# Reshaping an antibody against nitrogen regulatory protein P-II

The surface I want you to picture lies on nitrogen regulatory protein P-II from Bacillota. Our binder, an antibody Fv, covered a largely helical patch rich in charged side chains and reached the loops beside it.

The target: MNALFLILNETEALNSILEDFVEVGVHGATIIDSQGMGAALTMGDVPIFGGLMRVMHDNNRPYNKVIFTVIKDDRVLDAAVEVVNRHLGDMSKPGVGLMFSVPVNNVWGWTAPVNDD

The starting antibody: VH: EVQLVESGGDLVKPGGSLKLSCAASGFTISEDAMSWVRQTPDKRLEWVATIYAQTGSIYYPDTVKGRFTISRDNAKNTLYLQMSSLKSEDTAMYYCTRAEKISKYLPDGMDYWGQGTSVTVSS VL: NIMMTQSPSSLAVSAGEKVTMNCKSSQSLLNSDNQKNYLAWYQQKPGQSPKLLIYWASNRYSGVPDRFTGSGSGTDFTLTISSVQTEDLAVYYCHQDYKLDSQTFGGGTKLEIK

Backbone model:
């Protein structure tokens, strides 16, 4: 059982990703508004000029979203990773985002379907 | 056209080792779930190993876990099965299979099978 | 492991007849999250590799004739051939992959044409 985390900088793709998640068997996810360290450093105590802010606003977003979900079935995890890759393409490109999975040992508050062993 | 061609089957003694290969063409092996399935002399089919496309997650039945290793070489578009500590029960025809699964509209079955490669484990 | 039991082990029919064969699992193959039964049917003609006929219990794979119909849910599944052709001489296997670490096949049903 794994938790899938997606740091999504291109937030316009969010709804399309969530729709395809449902189709492959991901029925719930948590979405958090977030800010990267680079955005925090540029907006803190540093004066911001209008021209610089326009370039940053037009080309790079100071805020992103973190989507996470716990996935029991690794077949669904594999499909969810494919959903993300189809919508976002090469994740190594600057400004796209980051995705990773974490093994989950224990979950409390999860109501599993009755179709267990 | 999708093709899967197995090779490397041989006669080996119990306790021996063997490496099977499956050369794939007509698709990219890293994009689909790949499996090994064997058919014993009594015509029973037995699942042996699966590797998933995106995560690379690997599964084995208890009968081969710890003795067999599935792997792939994406540059050669080739799937492998490394077998060790072979037993007479491992005597079978070994098939390489593909299951393309992108959405709920695609088959969840093994839609392509190779011709198989024969492994005999005998004294 | 999930046990898969096929019946009958063999049968012989005349061309044009209807054939029904069964597959039973020791536990339900229905995933309540996506409403799919992780059950497939394979055909193996003499001297050939197995071929996929039916996936998710009732969906025909591309190119499979309409005379092949999969049905059932949960633990009981049926493959029906509505009008058997001579080329349908084969062994038919059911297969489950409900659990990723426990895929199993049934023992097969051999179909012969009189």
């Amino acid at each position: 059982m794994n938790a899938l985390f997606l740091i999504l900088n291109e937030t316009e793709a969010l709804n399309s990703i969530l729709e395809d998640f449902v189709e492959v068997g991901v029925h719930g996810a948590t979405i958090i508004d977030s800010q990267g360290m680079g955005a925090a450093l540029t907006m803190g105590d540093v004066p911001i000029f209008g021209g610089l802010m326009r370039v940053m606003h037009d080309n790079n977003r100071p805020y992103n979203k973190v989507i996470f979900t716990v996935i029991k079935d690794d077949r669904v995890l594999d499909a969810a990773v494919e959903v993300v890759n189809r919508h976002l393409g090469d994740m190594s490109k600057p400004g796209v985002g980051l995705m990773f999975s974490v093994p989950v040992n224990n979950v409390w508050g999860w109501t599993a379907p009755v179709n267990d062993d | 056209e999708v093709q899967l061609v197995e090779s490397g089957g041989d006669l080996v003694k119990p306790g021996g080792s063997l490496k099977l290969s499956c050369a794939a063409s007509g698709f990219t092996i890293s994009e689909d779930a790949m499996s090994w399935v064997r058919q014993t002399p009594d015509k029973r089919l037995e699942w042996v190993a699966t590797i998933y496309a995106q995560t690379g997650s690997i599964y084995y039945p208890d009968t081969v876990k710890g003795r067999f290793t599935i792997s792939r070489d994406n540059a050669k578009n080739t799937l492998y099965l490394q077998m060790s500590s072979l037993k007479s029960e491992d005597t079978a025809m070994y098939y390489c299979t593909r299951a393309e699964k992108i959405s709920k509209y695609l088959p969840d079955g093994m839609d392509y099978w190779g011709q198989g490669t024969s492994v005999t484990v005998s004294s | 492991n999930i046990m898969m039991t096929q019946s009958p082990s063999s049968l012989a029919v005349s061309a044009g007849e209807k054939v029904t064969m069964n597959c039973k699992s020791s536990q339900s193959l229905l995933n309540s999250d996506n409403q799919k039964n992780y059950l497939a049917w394979y055909q193996q003609k003499p001297g050939q590799s197995p071929k996929l006929l039916i996936y998710w219990a009732s969906n025909r794979y591309s190119g499979v004739p309409d005379r092949f119909t999969g049905s059932g849910s949960g633990t009981d599944f049926t493959l029906t051939i509505s009008s058997v052709q001579t080329e349908d001489l084969a062994v038919y296997y059911c297969h489950q992959d409900y659990k990723l670490d426990s895929q199993t096949f049934g023992g097969g049903t051999k179909l012969e044409i009189k």

Every structure and outcome here came from computation, and none from an assay. Numbering runs sequentially along each chain. Antibody residues always carry VH or VL, and unlabelled ones belong to the target. A script chose the replacements, each time working from the best design so far.

## 1. VH Q54L, VH I58T and VL D33Y

VH Q54, in CDR-H2, lay against D78, V81 and E82, with hydrogen bonds to N85 and, through its backbone, D78. Nearby VH I58 had no steady contact. VL D33, in CDR-L1, made a backbone hydrogen bond to H27.

Against the starting design, these replacements were predicted to leave a poorer binder. The complex could not be placed reliably, so there were no new contacts to interpret. Leucine's inability to hydrogen-bond to N85 was one possible cause.

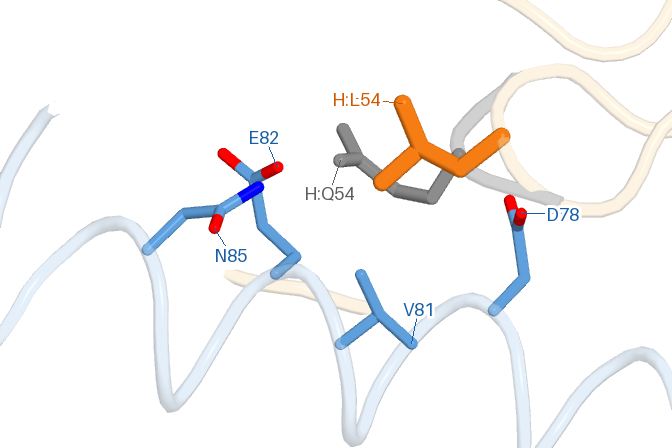
VH Q54L near D78, V81, E82 and N85, with the old side chain gray, the new one orange and target residues blue. In every panel, a dashed line is a polar contact in that particular model; the description keeps to bonds found in a majority of the models.

## 2. VH Y52E and VH Q54R

VH Y52, also in CDR-H2, rested against R75 and D78, while VH Q54 reached along the helix to N85.

The predicted outcome for engagement of the target was a large loss. Again no trustworthy arrangement emerged. Trading a ring for a negative charge beside D78 may have hurt, though the arginine could also have been responsible.

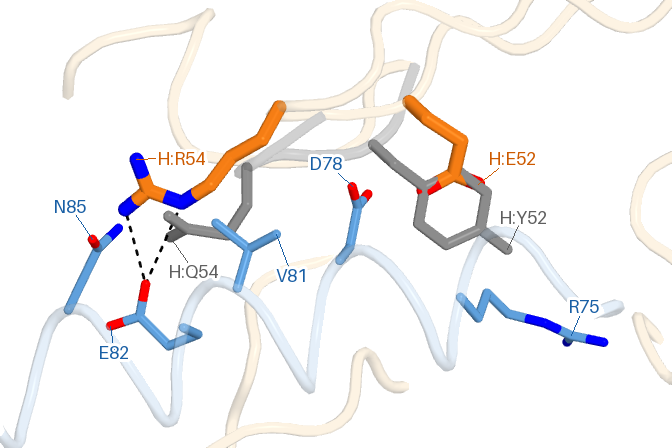
VH Q54R and VH Y52E with R75, D78, V81, E82 and N85.

## 3. VH Q54M and VL D33Y

These replaced the glutamine bonded to N85 and the aspartate beside H27.

With both in the antibody, predicted affinity fell sharply, and the binding geometry was uncertain. Methionine has roughly glutamine's reach without its amide, which might have mattered, but I could not separate that from the tyrosine's effect.

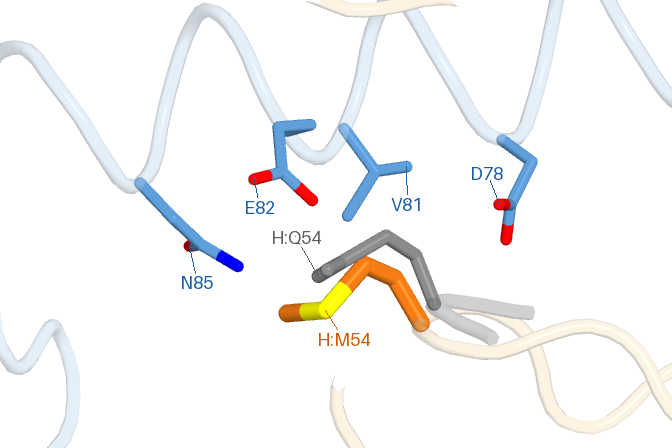
VH Q54M with D78, V81, E82 and N85.

## 4. VL K99G and VL L100F

In CDR-L3, VL K99 formed a salt bridge with D117 at the target's tail, and VL L100 leaned on D74 and R75.

The modelled interface afterwards was plausibly as stable as before. The glycine gave up the bridge and only grazed R75, while the phenylalanine covered D73, D74 and R75. Perhaps the bridge was worth little, or the ring made up for it. The starting design stayed.

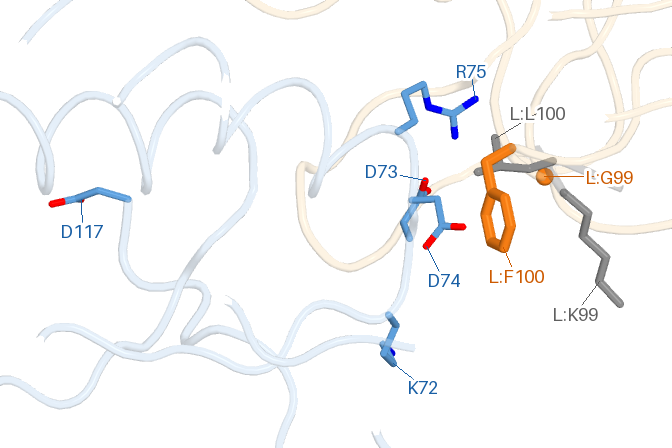
VL L100F and VL K99G with K72, D73, D74, R75 and D117.

## 5. VH A53P and VH Y59H

Back in CDR-H2, VH A53 just brushed D78, and VH Y59 lay against D74 and hydrogen-bonded to it.

The way I read the prediction, this pair was a gain for binding. The proline settled against D78, and the histidine kept the bond to D74. VH S57 now bonded to D74 too, and VH L106 reached A79. Proline may have steadied the loop, or the smaller histidine let it sit closer. Both were carried forward.

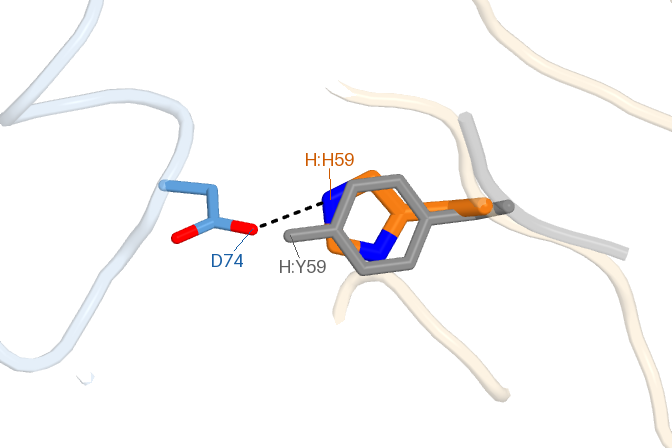
VH Y59H with D74.

## 6. VH Y52F and VH P107L

VH Y52 rested on R75 and D78, and VH P107, in CDR-H3, also lay against R75.

The computed verdict: a better binder. Phenylalanine kept the same partners, suggesting that the ring did not need its hydroxyl. The leucine only skimmed R75 and D78, and VH L106 left A79, so the contacts did not explain the gain. This became the best design so far.

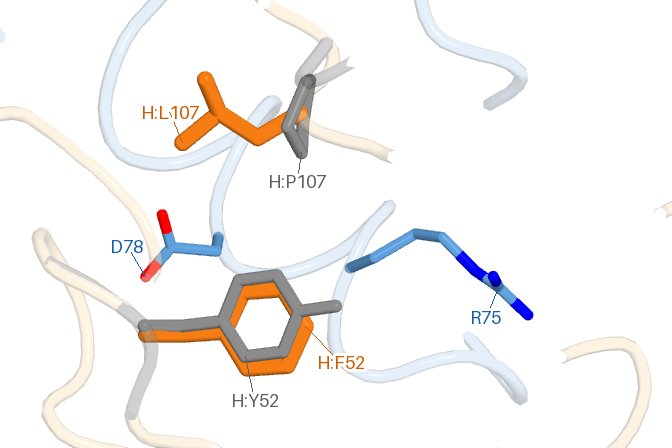
VH Y52F and VH P107L with R75 and D78.

## 7. VH F52Y and VL D33Y

VH F52 sat against R75 and D78. VL D33 by now touched and hydrogen-bonded to W110, besides its backbone bond to H27.

Against the best design so far, the pair was predicted to leave a much poorer binder. VH Y52 kept the same partners, and VH K101 met E82. VL Y33, however, abandoned H27 and W110 for G25, P113 and V114, bonding to the backbone of P113. I suspected that the bulky ring could not fit where aspartate had, although the restored VH hydroxyl may have contributed.

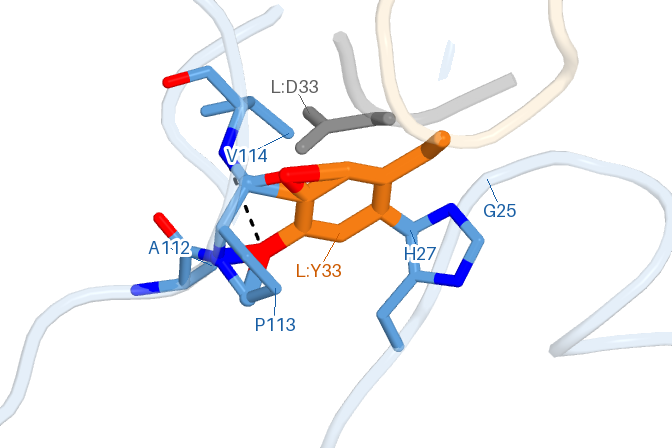
VL D33Y with G25, H27, A112, P113 and V114, the old binder overlaid on the new pose.

## 8. VH S57R, VL Q35L and VL Y98L

VH S57 hydrogen-bonded to D74. VL Q35, in CDR-L1, had no consistent partner, and VL Y98, in CDR-L3, hardly reached R75.

The predicted outcome for target engagement was an improvement. The arginine formed a salt bridge with D74, lay along L77 and hydrogen-bonded to N2. VL L35 met N115, VL L98 made a backbone bond to R75, and VH K104 came against the similarly charged R86. A long, positive side chain seemed well suited to D74 and L77, but the credit belonged to all three replacements together, and all were kept.

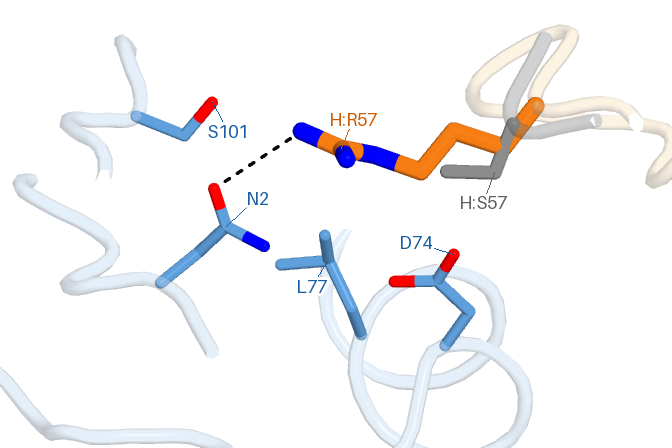
VH S57R with N2, D74, L77 and S101.

## 9. VH F52Y, VH K101H and VL D97E

VH F52 lay on R75 and D78. VH K101, in CDR-H3, had a salt bridge with E82, and VL D97, in CDR-L3, had a salt bridge and a backbone bond with R75.

When these went in, predicted affinity fell. The tyrosine kept the ring's contacts and the histidine hydrogen-bonded to E82, but both salt bridges disappeared, probably at a cost. Notice that glutamate had the same charge as aspartate yet kept only the backbone bond, so length apparently mattered too.

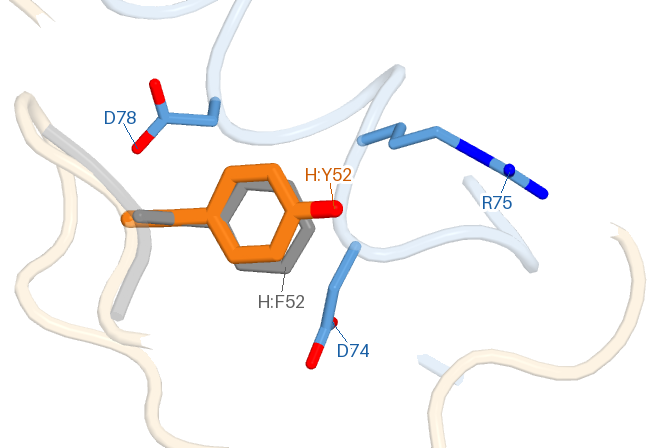
VH F52Y with D74, R75 and D78.

## 10. VH R57S and VH H59Y

VH R57 engaged N2, D74 and L77, while VH H59 hydrogen-bonded to D74.

After these reversions, the modelled interface was plausibly less stable. Tyrosine still bonded to D74, but serine found no lasting partner. VH T55 lost V81 and VL L100 lost D74, although VL N31 gained a bond to D73. Losing the arginine's reach and charge seemed the likeliest cause.

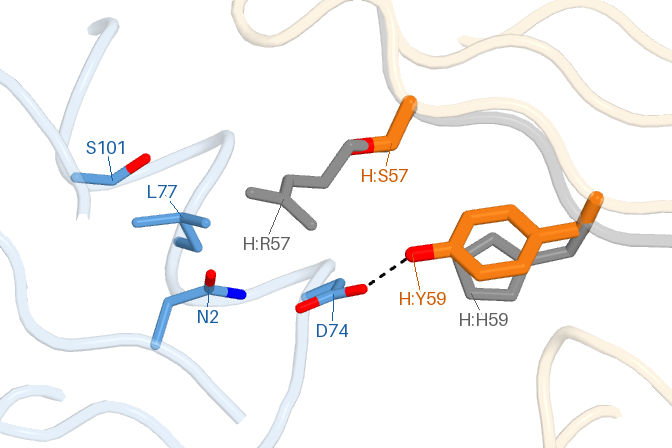
VH R57S and VH H59Y with N2, D74, L77 and S101.

## 11. VH G56H, VH K104D and VL D97Y

VH G56, in CDR-H2, had only a glancing contact with D78. VH K104, in CDR-H3, sat against positive R86, and VL D97 paired with R75.

As I read the prediction, the trio was a loss for binding. The histidine added little. The new aspartate removed the like-charge pairing but made only a backbone bond to R86. The tyrosine gave up the R75 salt bridge, and VL L100 slipped off D74, which may have outweighed any relief.

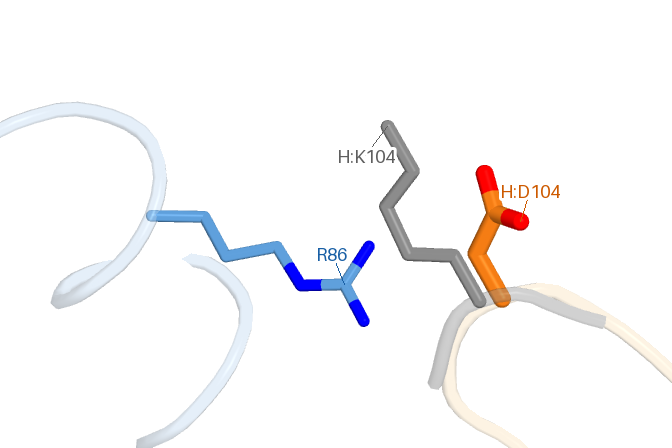
VH K104D with R86.

## 12. VL D97Y and VL L98G

Both old residues made backbone bonds to R75, and VL D97 added its salt bridge.

The computed result: a worse binder. The backbone bonds survived, but neutral tyrosine could not supply the bridge. That was the visible loss, though glycine may also have loosened the loop.

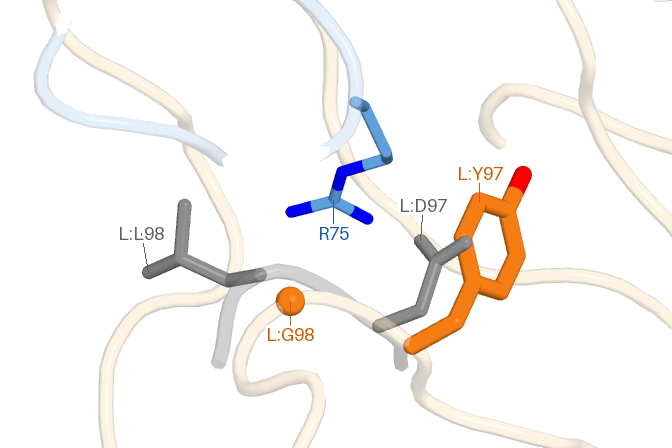
VL D97Y and VL L98G with R75.

## 13. VH R57S and VL D33Y

VH R57 spanned N2, D74 and L77. VL D33 nestled against H27 and W110, hydrogen-bonding to the latter.

Compared with the best design so far, this was predicted to be a poorer binder. Serine bonded to D74 but lost the salt bridge, N2 and L77. Tyrosine touched H27 and P113 but let go of W110. Either loss could have been responsible.

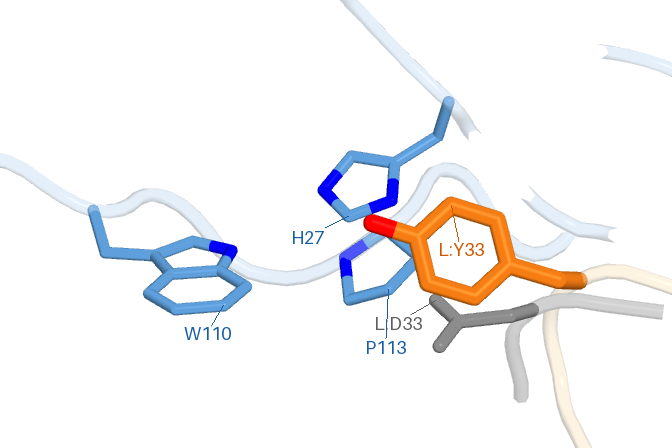
VL D33Y with H27, W110 and P113, the old binder overlaid on the new pose.

## 14. VL D33N and VL D97F

These replaced the aspartate beside H27 and W110 and the one paired with R75.

The predicted effect on engagement was a large loss. Asparagine moved to bond with N115 and the backbone of P113 and V114, while phenylalanine kept only the backbone bond to R75. Since asparagine is about aspartate's size, bulk alone could not explain the trouble at VL 33, and charge may have mattered at both positions.

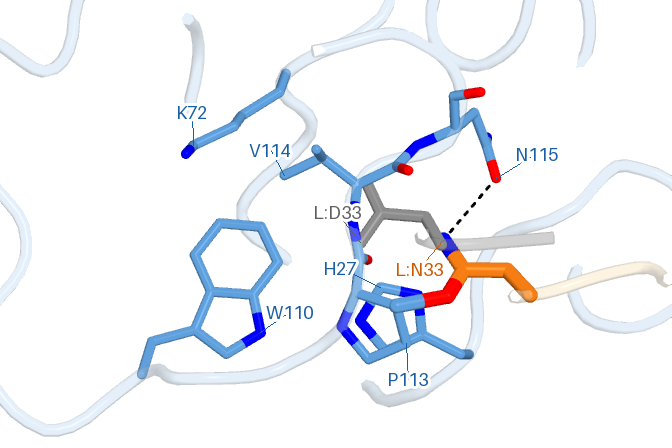
VL D33N with H27, K72, W110, P113, V114 and N115.

## 15. VH R57Y and VH Y105F

VH R57 held its salt bridge to D74. VH Y105, in CDR-H3, lay among D20, V24, E82, V83 and R86, hydrogen-bonding to D20.

With these in place, predicted affinity dropped. VH Y57 covered D74 and L77 and bonded to S101, but lacked the bridge and the N2 bond. VH F105 lost the D20 bond and the E82 contact, and VH L106 left V24. VH K104 gained a bridge to D20, which apparently could not compensate.

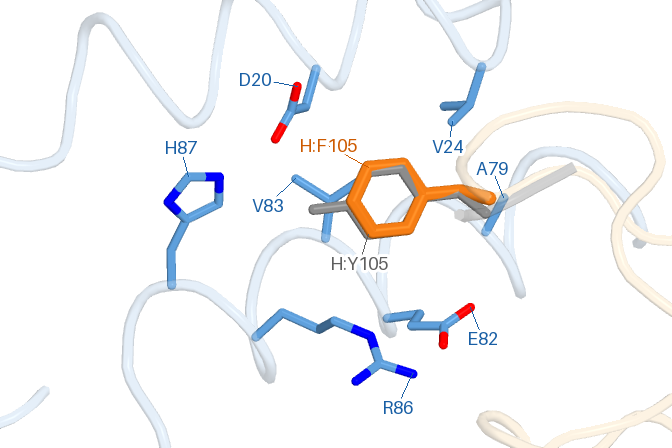
VH Y105F with D20, V24, A79, E82, V83, R86 and H87.

## 16. VL N34I and VL D97P

VL N34, in CDR-L1, only brushed P113, while VL D97 paired with R75.

The resulting interface was, in the model, plausibly less stable. Isoleucine merely skimmed V24, G25 and H27, and proline kept the backbone bond without the salt bridge. VH K104 swapped R86 for a bridge to D20, yet the missing charge at R75 probably counted for more.

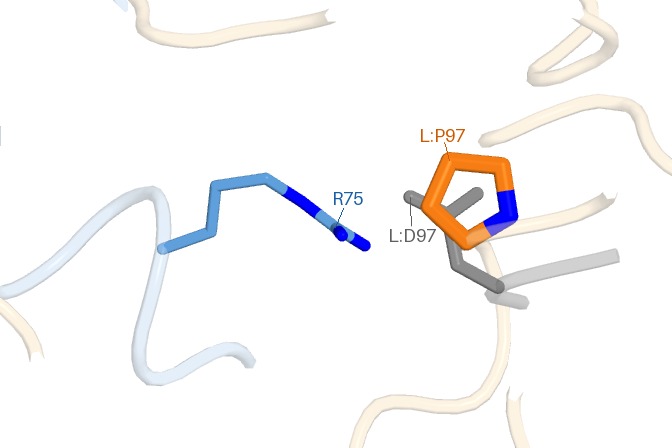
VL D97P with R75.

## What the target wanted

The best design overall was design 8, carrying VH Y52F, VH A53P, VH S57R, VH Y59H, VH P107L, VL Q35L and VL Y98L. It was predicted to bind far better than the start, with a confidently modelled interface.

Its sequence: VH: EVQLVESGGDLVKPGGSLKLSCAASGFTISEDAMSWVRQTPDKRLEWVATIFPQTGRIHYPDTVKGRFTISRDNAKNTLYLQMSSLKSEDTAMYYCTRAEKISKYLLDGMDYWGQGTSVTVSS VL: NIMMTQSPSSLAVSAGEKVTMNCKSSQSLLNSDNLKNYLAWYQQKPGQSPKLLIYWASNRYSGVPDRFTGSGSGTDFTLTISSVQTEDLAVYYCHQDLKLDSQTFGGGTKLEIK

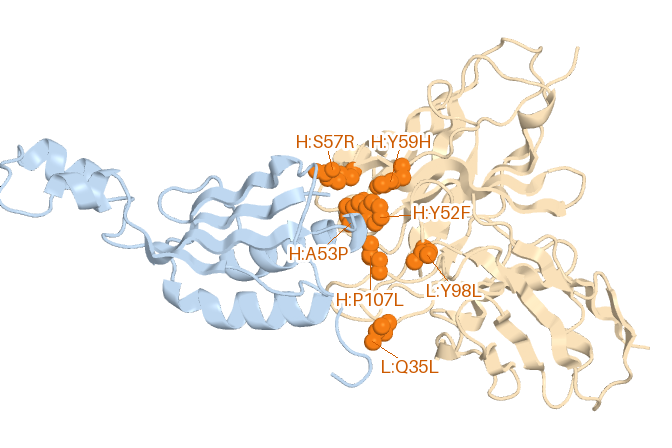
The whole final complex, with the target pale blue, the binder pale orange and side chains differing from the start as orange spheres.

Because replacements always came in groups, take each preference as an inference. The predictions favored matching the charges along the helix from D74 to E82: arginine at VH 57 with histidine at VH 59 for D74, a short acid at VL 97 for R75, and lysine at VH 101 for E82. Around D78 they favored phenylalanine at VH 52 and proline at VH 53, alongside the hydrogen bonds of VH Q54 and VH T55. Toward the edges, they favored tyrosine at VH 105, covering V24 and V83 while bonding to D20, and aspartate at VL 33 beside H27 and W110.

What should you avoid? Every design that replaced VH Q54, VH R57, VL D33 or VL D97 was predicted to bind worse, even when the newcomer was chemically similar. The tail's salt bridge looked negotiable, but new contacts elsewhere never made up for giving up the one to D74 or R75.